# A nanobody meets an ASCH domain

The starting design is a nanobody modelled against an ASCH domain-containing protein from Marinifilaceae. All structures and effects described here come from computer prediction, not measurement.

Target sequence: MSQIHFHSDFYEAIKNGNKIQTARVDEPAPQLGKGEAIFDDKPSIEIQITKVIHKRFEELTIEEIKKDGFDSKEELWSVLLGFYPDLKQTDHLMLIEFSTIKTD

Starting nanobody: QVQLQESGGGLVQPGGSLRLSCAASGFIDENSLLSWVRQAPGEGREWVSSIFVANGNTYYADSVKGRFTIARDNVKNTLYLLMDSLKSDDTAVYYCARYTLYNYDVLRSWGQGTQVTVSS

Modelled complex:
Amino acid sequence: MSQIHFHSDFYEAIKNGNKIQTARVDEPAPQLGKGEAIFDDKPSIEIQITKVIHKRFEELTIEEIKKDGFDSKEELWSVLLGFYPDLKQTDHLMLIEFSTIKTD
Amino acid sequence: QVQLQESGGGLVQPGGSLRLSCAASGFIDENSLLSWVRQAPGEGREWVSSIFVANGNTYYADSVKGRFTIARDNVKNTLYLLMDSLKSDDTAVYYCARYTLYNYDVLRSWGQGTQVTVSS
Repeated sequence: MSQIHFHSDFYEAIKNGNKIQTARVDEPAPQLGKGEAIFDDKPSIEIQITKVIHKRFEELTIEEIKKDGFDSKEELWSVLLGFYPDLKQTDHLMLIEFSTIKTD
Repeated sequence: QVQLQESGGGLVQPGGSLRLSCAASGFIDENSLLSWVRQAPGEGREWVSSIFVANGNTYYADSVKGRFTIARDNVKNTLYLLMDSLKSDDTAVYYCARYTLYNYDVLRSWGQGTQVTVSS
């Protein structure tokens, strides 16, 4: 059963099902199936890991970008460059798709 | 949890100036990117400008370079956009946004928007 660590700022978005994808670099791929989203100061959230894809940033589709909560590739790129000034469009990301398991 | 509220929009003639403000309530950690994004009628959202909280680095879309200035007052927890040499193409609803990054994950929070209209 895989555990995926998130910043606590993502807790509400994951809890509500509004965040259904995460992008990672240099991490082992999780197993598909039941897993947990874990946070520092928040309860864990049960998730179903449904898909794992490795892609270069330049290969991202608008559909994948919208799963990360952006309206355009230009918007996402400007944000990533703000945080990572040396990032290249040919750099690889691992995309993990998941859904939140609601107990109610 | 950060809430954002824009103000300072209005009607202005071409060539005019306007200063937008975005008041943030709540903690903004230094690993945050604060941005202005605009949406013209019938169009998608267009990124305008960003400032990275930790180091103060600023970024501008080509369409606004030399005309717009982004600034932050961390004491008042307020983001500004000083717009000069305004053109009709700058007419849009302007949104303040905060991005939090963790392992390439980005969380985005929006304000409600403020209307800027540039017309003669």

Numbering runs sequentially along each chain, without an antibody scheme. The nanobody's third binding loop, CDR3, spans two neighbouring surfaces. One is a largely polar patch around target His7, Asp9 and Arg24, where binder Asp105 pairs with the arginine. The other is a hydrophobic face formed by target Phe70, Val79 and Phe83, covered by binder Tyr99, Leu101 and Val106 with help from CDR1 and CDR2. Alongside, binder Arg45 and Arg108 form salt bridges with an acidic stretch of the target.

## The tip of CDR3

With glycine in place of Tyr104 and isoleucine in place of Val106, the binder is predicted to hold the target more tightly. The tyrosine lay against target Ala23, Val25, Tyr84 and Leu87, whereas glycine only grazes target Ala23, Arg24 and Glu27. Isoleucine keeps valine's contact with target Phe70 and extends to Val79, and the backbone of binder Asn103 gains a hydrogen bond to target Arg24. A more flexible loop, fuller hydrophobic packing or both could be responsible. This mutant becomes the current lead, on which new mutations are made.

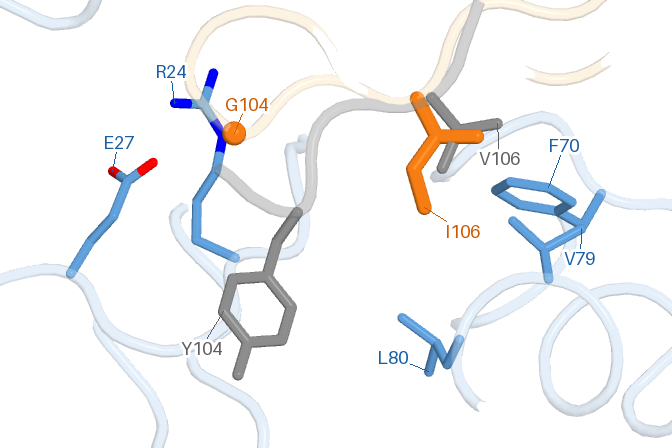
Glycine for Tyr104 and isoleucine for Val106, with the old binder laid onto the new pose, old side chains gray, new ones orange, and target Arg24, Glu27, Phe70 and Val79 blue. These views use one predicted model apiece and draw its polar contacts as dashes; the text goes by what most predictions agree on, which may be fewer bonds.

Introducing glutamate in place of Tyr102 leaves the binder's predicted affinity about the same. Either side chain rests on target His7. The tyrosine's hydrogen bond to target Asp40 goes, while binder Asp105 gains a salt bridge to target Lys19, so losses and gains may cancel. The current lead keeps its tyrosine.

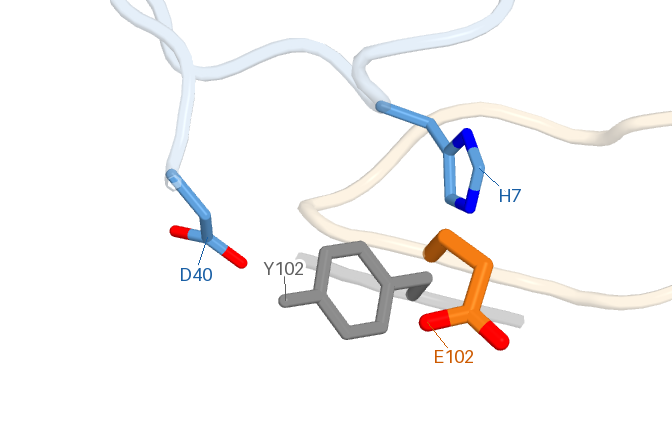
Glutamate for Tyr102, beside target His7 and Asp40.

The modelled interaction of the mutant with alanine in place of Gly104 is far weaker than the current lead's. Alanine settles against target Ala23, but the backbone hydrogen bond from binder Asn103 to target Arg24 disappears. Glycine allows backbone angles that other residues resist, so even a methyl group may force this loop out of shape. Glycine stays.

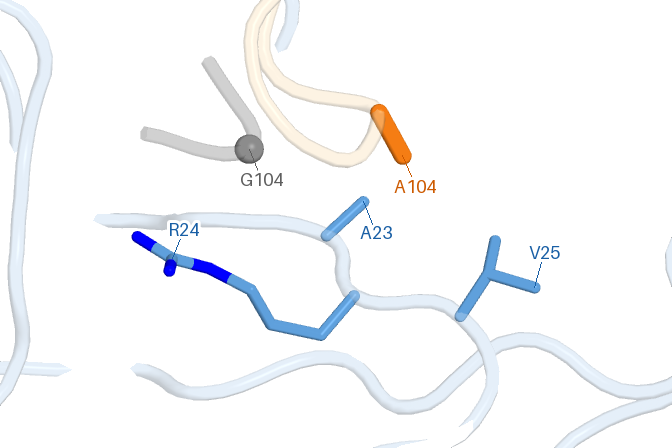
Alanine for Gly104 near target Ala23, Arg24 and Val25, with the old binder laid onto the new pose.

Tryptophan in place of Leu101 and tyrosine in place of Gly104 send predicted binding sharply down. In the current lead, the leucine sits against target Phe83 and Tyr84, and the glycine skims the region around target Arg24. The mutant cannot be placed reliably, so its contacts are unknown. Crowding by the large rings is plausible, and neither is kept.

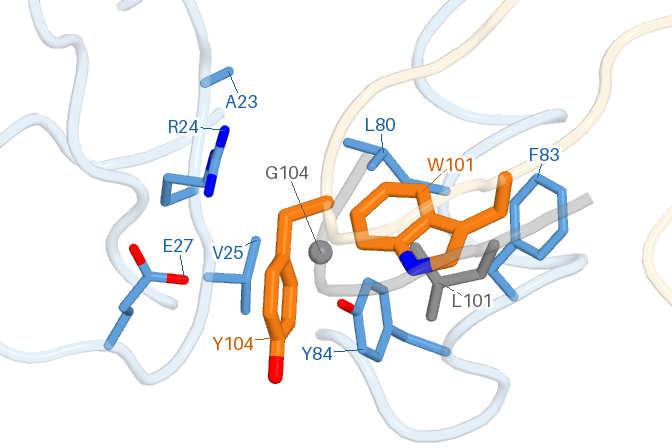
Tryptophan for Leu101 and tyrosine for Gly104, with target Ala23, Arg24, Phe83 and Tyr84.

## The flanks of CDR3 and the neighbouring loops

For leucine in place of both Tyr99 and Thr100, plus histidine in place of Leu107, the computed verdict is weaker binding. Leu99 still meets target Val79 and Phe83, but gives up tyrosine's contact with target Phe70 and its hydrogen bond to Glu75. Binder position 100 only brushes the target either way. His107 trades contact with target Phe10 for a hydrogen bond to Asp9, while salt bridges from binder Asp105 to target Arg24 and binder Arg108 to target Asp71 are lost. The losses seem to outweigh the new bond, and the current lead stands.

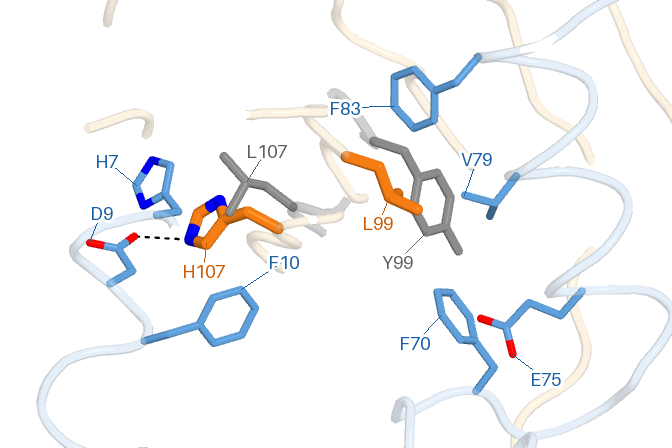
Leucine for Tyr99 and histidine for Leu107, with target His7, Asp9, Phe70 and Glu75.

With phenylalanine in place of Tyr59 and arginine in place of Asp105, the nanobody is expected to bind much less tightly. Tyr59 rested on target Leu81 and Gly82, and Asp105 paired with target Arg24. No trustworthy pose emerges for the mutant, which is dropped. Putting a positive charge opposite that target arginine is the obvious suspect, though the missing tyrosine hydroxyl is not tested separately.

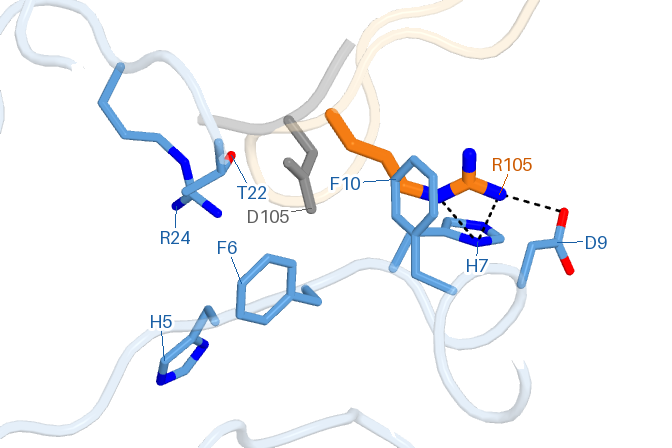
Arginine for Asp105, with target Phe6, Phe10, Thr22 and Arg24.

Introducing histidine in place of Tyr99 greatly lowers the binder's predicted affinity. Histidine still touches target Phe70 and Val79, but loses Phe83 and the hydrogen bond to Glu75. As a lone mutation, this shows that the position matters. Tyrosine, which stays, probably fits because it lays a ring on the hydrophobic face while holding a hydroxyl out to the nearby carboxylate.

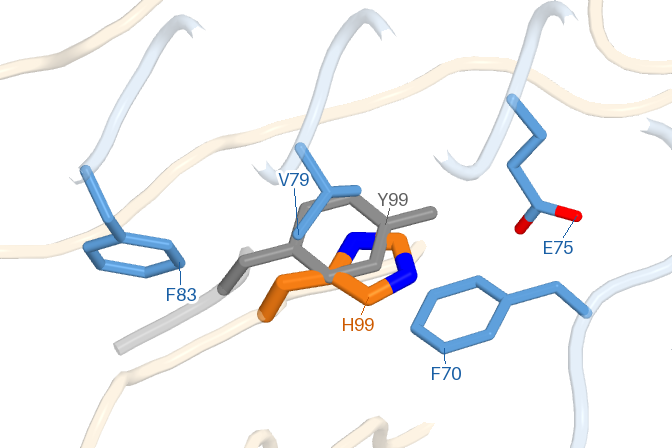
Histidine for Tyr99, among target Phe70, Glu75, Val79 and Phe83.

With methionine in place of Asn31, tryptophan in place of Phe52 and threonine in place of Tyr59, the modelled interaction loses strength. Asn31 and Phe52 both leaned on target Phe83. Methionine hardly reaches it, and tryptophan lies over target Ser78, Val79 and Gly82 instead. Threonine gives up target Leu81 and Gly82 for a hydrogen bond to Ser78, which binder Trp47 no longer rests against. Poorer coverage of target Phe83 may contribute, but no single mutation can be blamed, and none is kept.

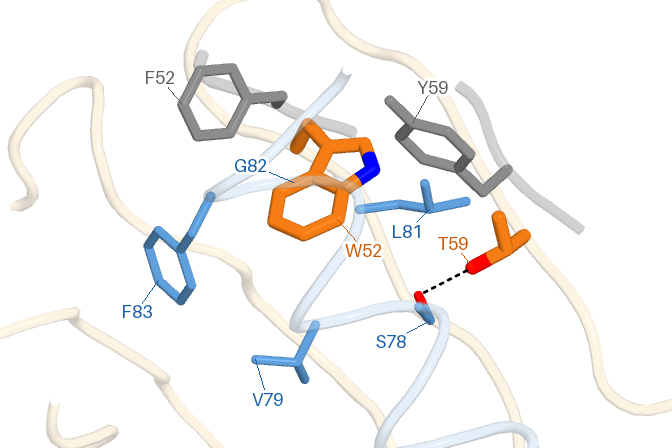
Tryptophan for Phe52 and threonine for Tyr59, along target Ser78, Val79, Leu81, Gly82 and Phe83.

## The polar patch around target His7

Glutamate in place of Tyr102, threonine in place of Asp105 and serine in place of Leu107 move predicted binding up from the current lead. Glu102 makes a backbone-to-backbone hydrogen bond with target His7, although its charge sits near target Asp40. Thr105 gives up the salt bridge to target Arg24 but bonds to the backbone of His7. Ser107 keeps leucine's neighbours and adds a hydrogen bond to target Asp9.

Nearby, binder Thr100 now bonds to target His7, and binder Asn103 to target His5 and Asp40. The loop appears to settle into a polar network that suits this patch. All three mutations go into the current lead.

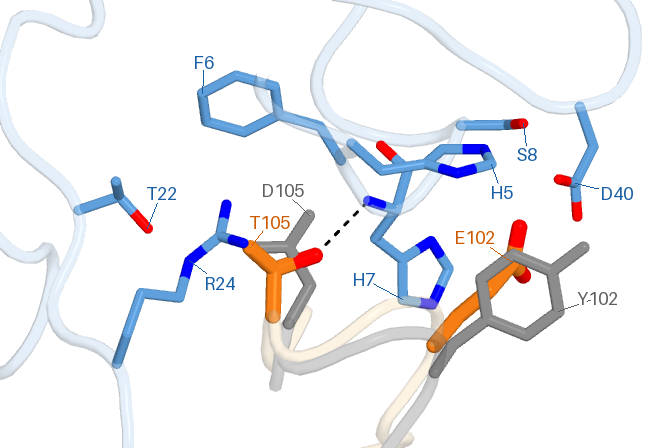
Threonine for Asp105 and glutamate for Tyr102, with target Phe6, His7, Arg24 and Asp40.

For aspartate in place of Thr105, a return to the starting residue, the computed verdict is improved binding. Aspartate keeps threonine's contacts with target Phe6 and Phe10 and its bond to the His7 backbone. It also hydrogen-bonds to target Thr22 and restores the salt bridge with Arg24. The previous gain therefore probably came in spite of the threonine. This mutant, still carrying Glu102 and Ser107, becomes the current lead.

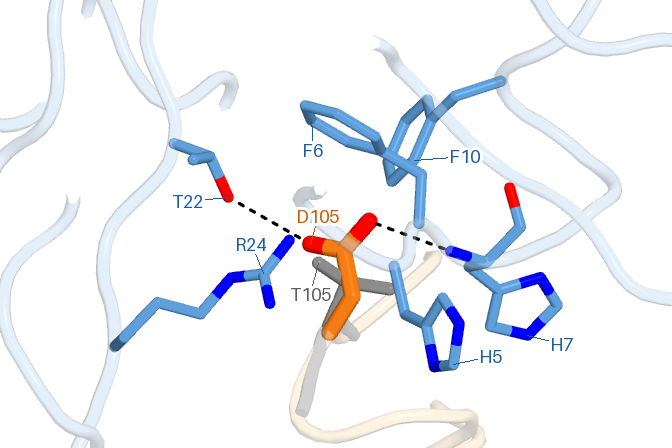
Aspartate for Thr105, among target Phe6, His7, Phe10, Thr22 and Arg24.

## Between target Phe83 and the polar patch

With alanine in place of Phe52, the nanobody is predicted to bind about as tightly as the current lead. Alanine keeps contact with target Gly82 but not Phe83, which binder Asn31 also leaves. New hydrogen bonds, from binder Tyr59 to the backbone of target Leu81 and from binder Glu102 to target Ser8, may compensate. The ring looks dispensable, though the current lead retains it.

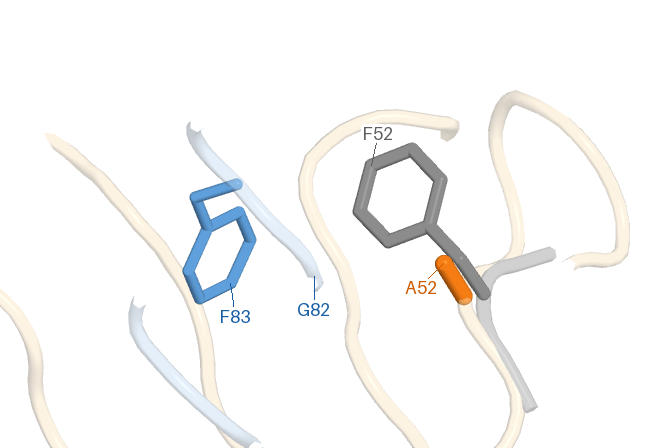
Alanine for Phe52, beside target Gly82 and Phe83.

Introducing alanine in place of Phe52, valine in place of Thr100 and serine in place of Asn103 lowers predicted affinity steeply. Alanine barely reaches target Gly82, but was tolerated alone, so suspicion falls on the other two. Valine touches target His7 without the hydroxyl that bonded to it. Serine bonds to target His5 and keeps the backbone link to Arg24, but loses asparagine's bonds to target Asp40 and the Phe6 backbone. Either mutation could damage the polar network, and the set is discarded.

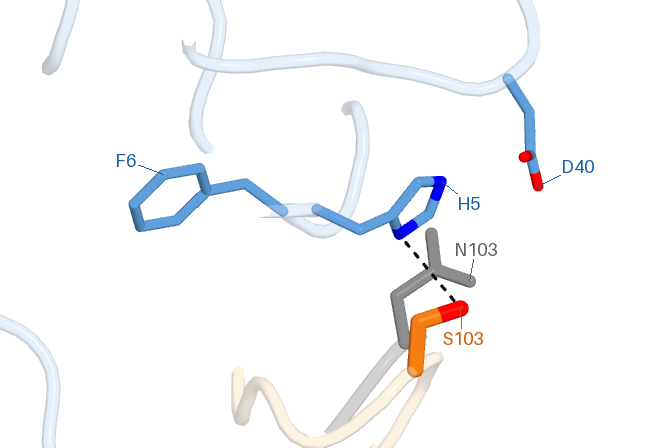
Serine for Asn103, with target His5, Phe6 and Asp40.

The interaction made with tyrosine in place of Ser50 and asparagine in place of Leu101 is modelled as far weaker. Binder position 50 only skims target Ser78 before and after. Asn101 keeps leucine's contact with target Phe83 and adds a hydrogen bond to Tyr84, while binder Asn31, Arg45 and Trp47 lose some packing. These contacts do not clearly explain so large a drop, although burying a polar amide against an aromatic surface may be costly. Neither mutation is carried forward.

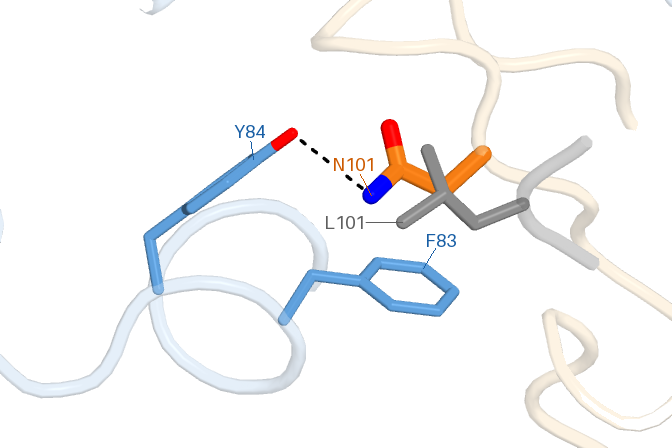
Asparagine for Leu101, beside target Phe83 and Tyr84.

Tyrosine in place of Leu33, with proline in place of both Glu102 and Asp105, takes predicted binding far below the current lead's. Leu33 covered target Val79 and Phe83, Glu102 lay on target His7, and Asp105 engaged target His7, Thr22 and Arg24. The new pose is too uncertain to read, and the mutant is set aside. Proline restricts the backbone and cannot replace a salt bridge, but the bulkier tyrosine could also interfere.

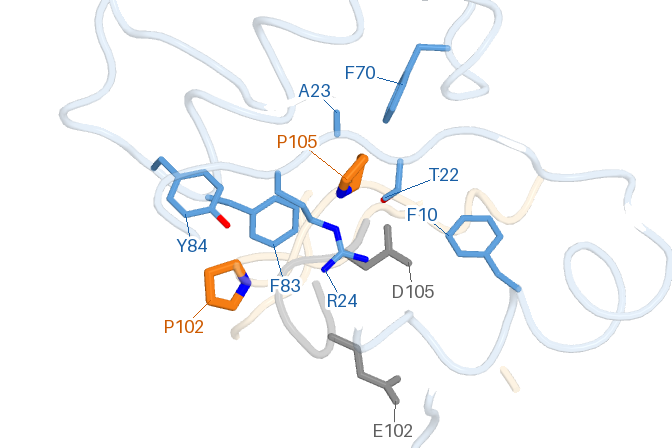
Proline for Glu102 and Asp105, with the mutant laid onto the earlier design's pose near target Phe10, Thr22, Arg24 and Phe83.

For isoleucine in place of Tyr99 and phenylalanine in place of Ile106, the computed verdict is much weaker binding. Ile99 holds on to target Val79 and Phe83 but loses Phe70 and Glu75. Phe106 adds target Leu80 to isoleucine's contacts, yet binder Asp105 loses its salt bridge with target Arg24. Removing the tyrosine may be enough to explain this, and the larger ring at 106 might also displace the loop. The current lead is unchanged.

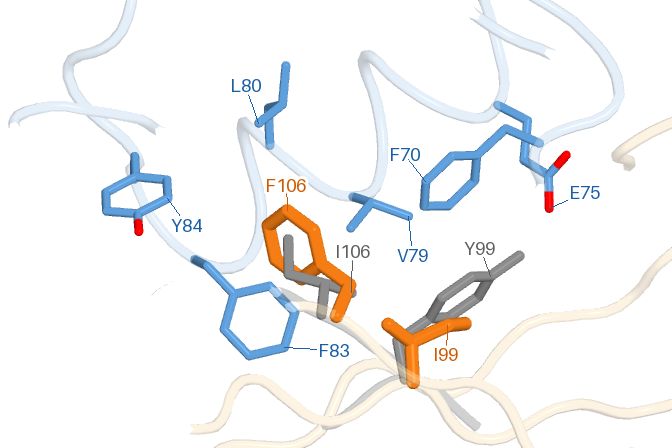
Isoleucine for Tyr99 and phenylalanine for Ile106, with target Phe70, Glu75, Val79, Leu80 and Phe83.

## Beside target Asp9 and Asp40

With alanine in place of Phe52 and leucine in place of Ser107, the nanobody is expected to bind far less tightly. Alanine again only grazes target Gly82, and its neutral result alone points to the leucine. Leu107 touches target His7, Asp9 and Phe10 as serine did, but cannot hydrogen-bond to the aspartate. The bond from binder Thr100 to target His7 also goes. A small hydroxyl seems more useful here than hydrophobic bulk, and neither mutation is kept.

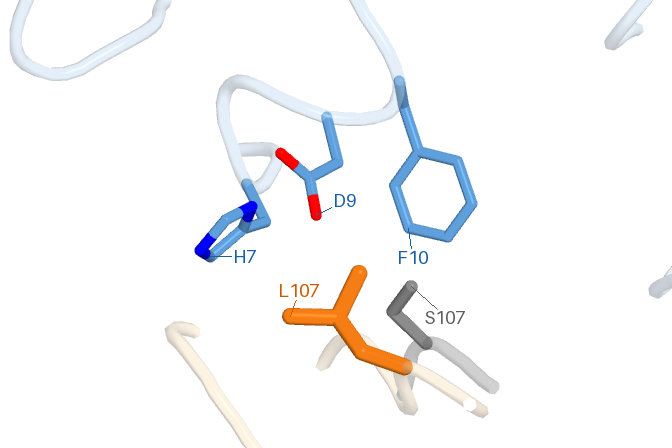
Leucine for Ser107, with target His7, Asp9 and Phe10.

Introducing serine in place of Glu102 lowers the binder's predicted affinity. Serine still rests on target His7 and removes the like-charge pairing with Asp40, which might have been expected to help. However, binder Asn103 loses its hydrogen bonds with target Phe6 and Arg24, suggesting that position 102 affects how its neighbour sits. Glutamate stays.

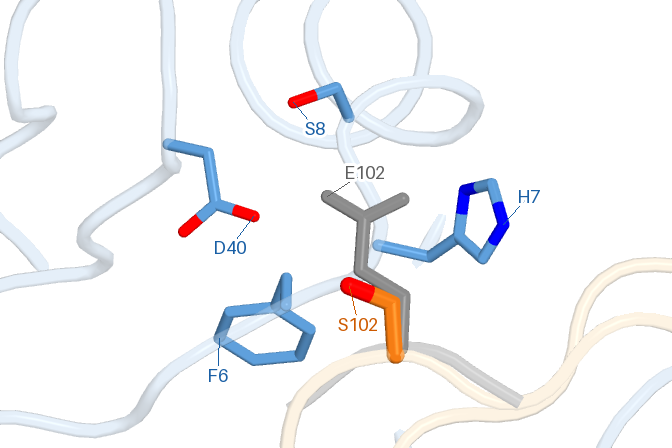
Serine for Glu102, with target Phe6, His7, Ser8 and Asp40.

The modelled interaction with asparagine in place of Glu102 is far weaker than the current lead's. Asparagine keeps contact with target His7 and turns the repulsion from Asp40 into a hydrogen bond, but binder Asn103 again loses its bond to the target Phe6 backbone. That shared loss may matter, though the contacts do not explain why asparagine costs more than serine. The mutation is not kept.

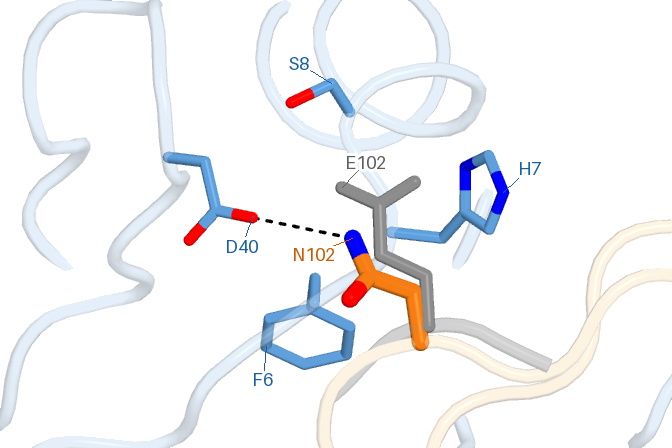
Asparagine for Glu102, with target Phe6, His7, Ser8 and Asp40.

## The whole interface

The best design overall is the one made by restoring Asp105, and it is predicted to bind far better than the start, with a confidently modelled interface. It carries glutamate in place of Tyr102, glycine in place of Tyr104, isoleucine in place of Val106 and serine in place of Leu107.

Final nanobody: QVQLQESGGGLVQPGGSLRLSCAASGFIDENSLLSWVRQAPGEGREWVSSIFVANGNTYYADSVKGRFTIARDNVKNTLYLLMDSLKSDDTAVYYCARYTLENGDISRSWGQGTQVTVSS

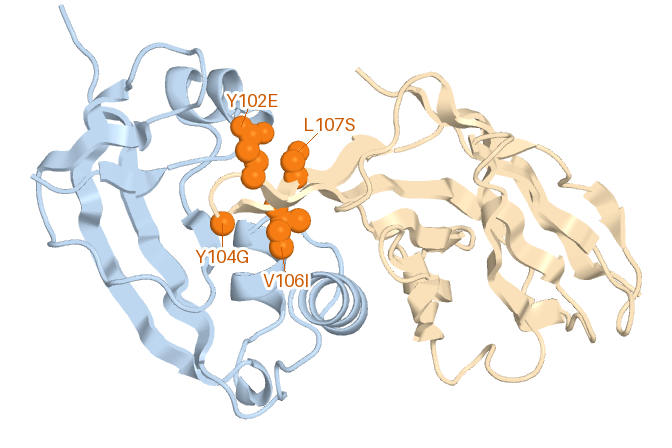
The whole final complex, with the target pale blue, the binder pale orange and the side chains that differ from the start as orange spheres.

On the polar patch, the predictions favor short, well-placed hydrogen-bonding side chains. The clearest cases are binder Asp105 facing target Arg24 and Thr22, and binder Ser107 facing target Asp9. Binder Thr100 and Asn103 appear to support the same network, although they were not tested singly. Within this loop, glycine is preferred at 104, and glutamate at 102 outperforms serine and asparagine despite the nearby acid, though it only matched tyrosine in an earlier setting.

On the hydrophobic face, the predictions favor binder Tyr99, whose ring covers target Phe70, Val79 and Phe83 while its hydroxyl reaches Glu75. The best design surrounds it with aliphatic residues at 33, 101 and 106, and keeps Arg45 and Arg108 opposite target Asp71. The ring at binder position 52 appears optional.

The changes to avoid, by these predictions, are replacing Tyr99, adding a side chain at 104 and returning leucine to 107. Arginine at 105, prolines at 102 and 105, and tryptophan or asparagine at 101 are also suspect, though each appeared only alongside other mutations. Above all, the predictions favor keeping the CDR3 network intact over gaining an isolated hydrogen bond at its expense.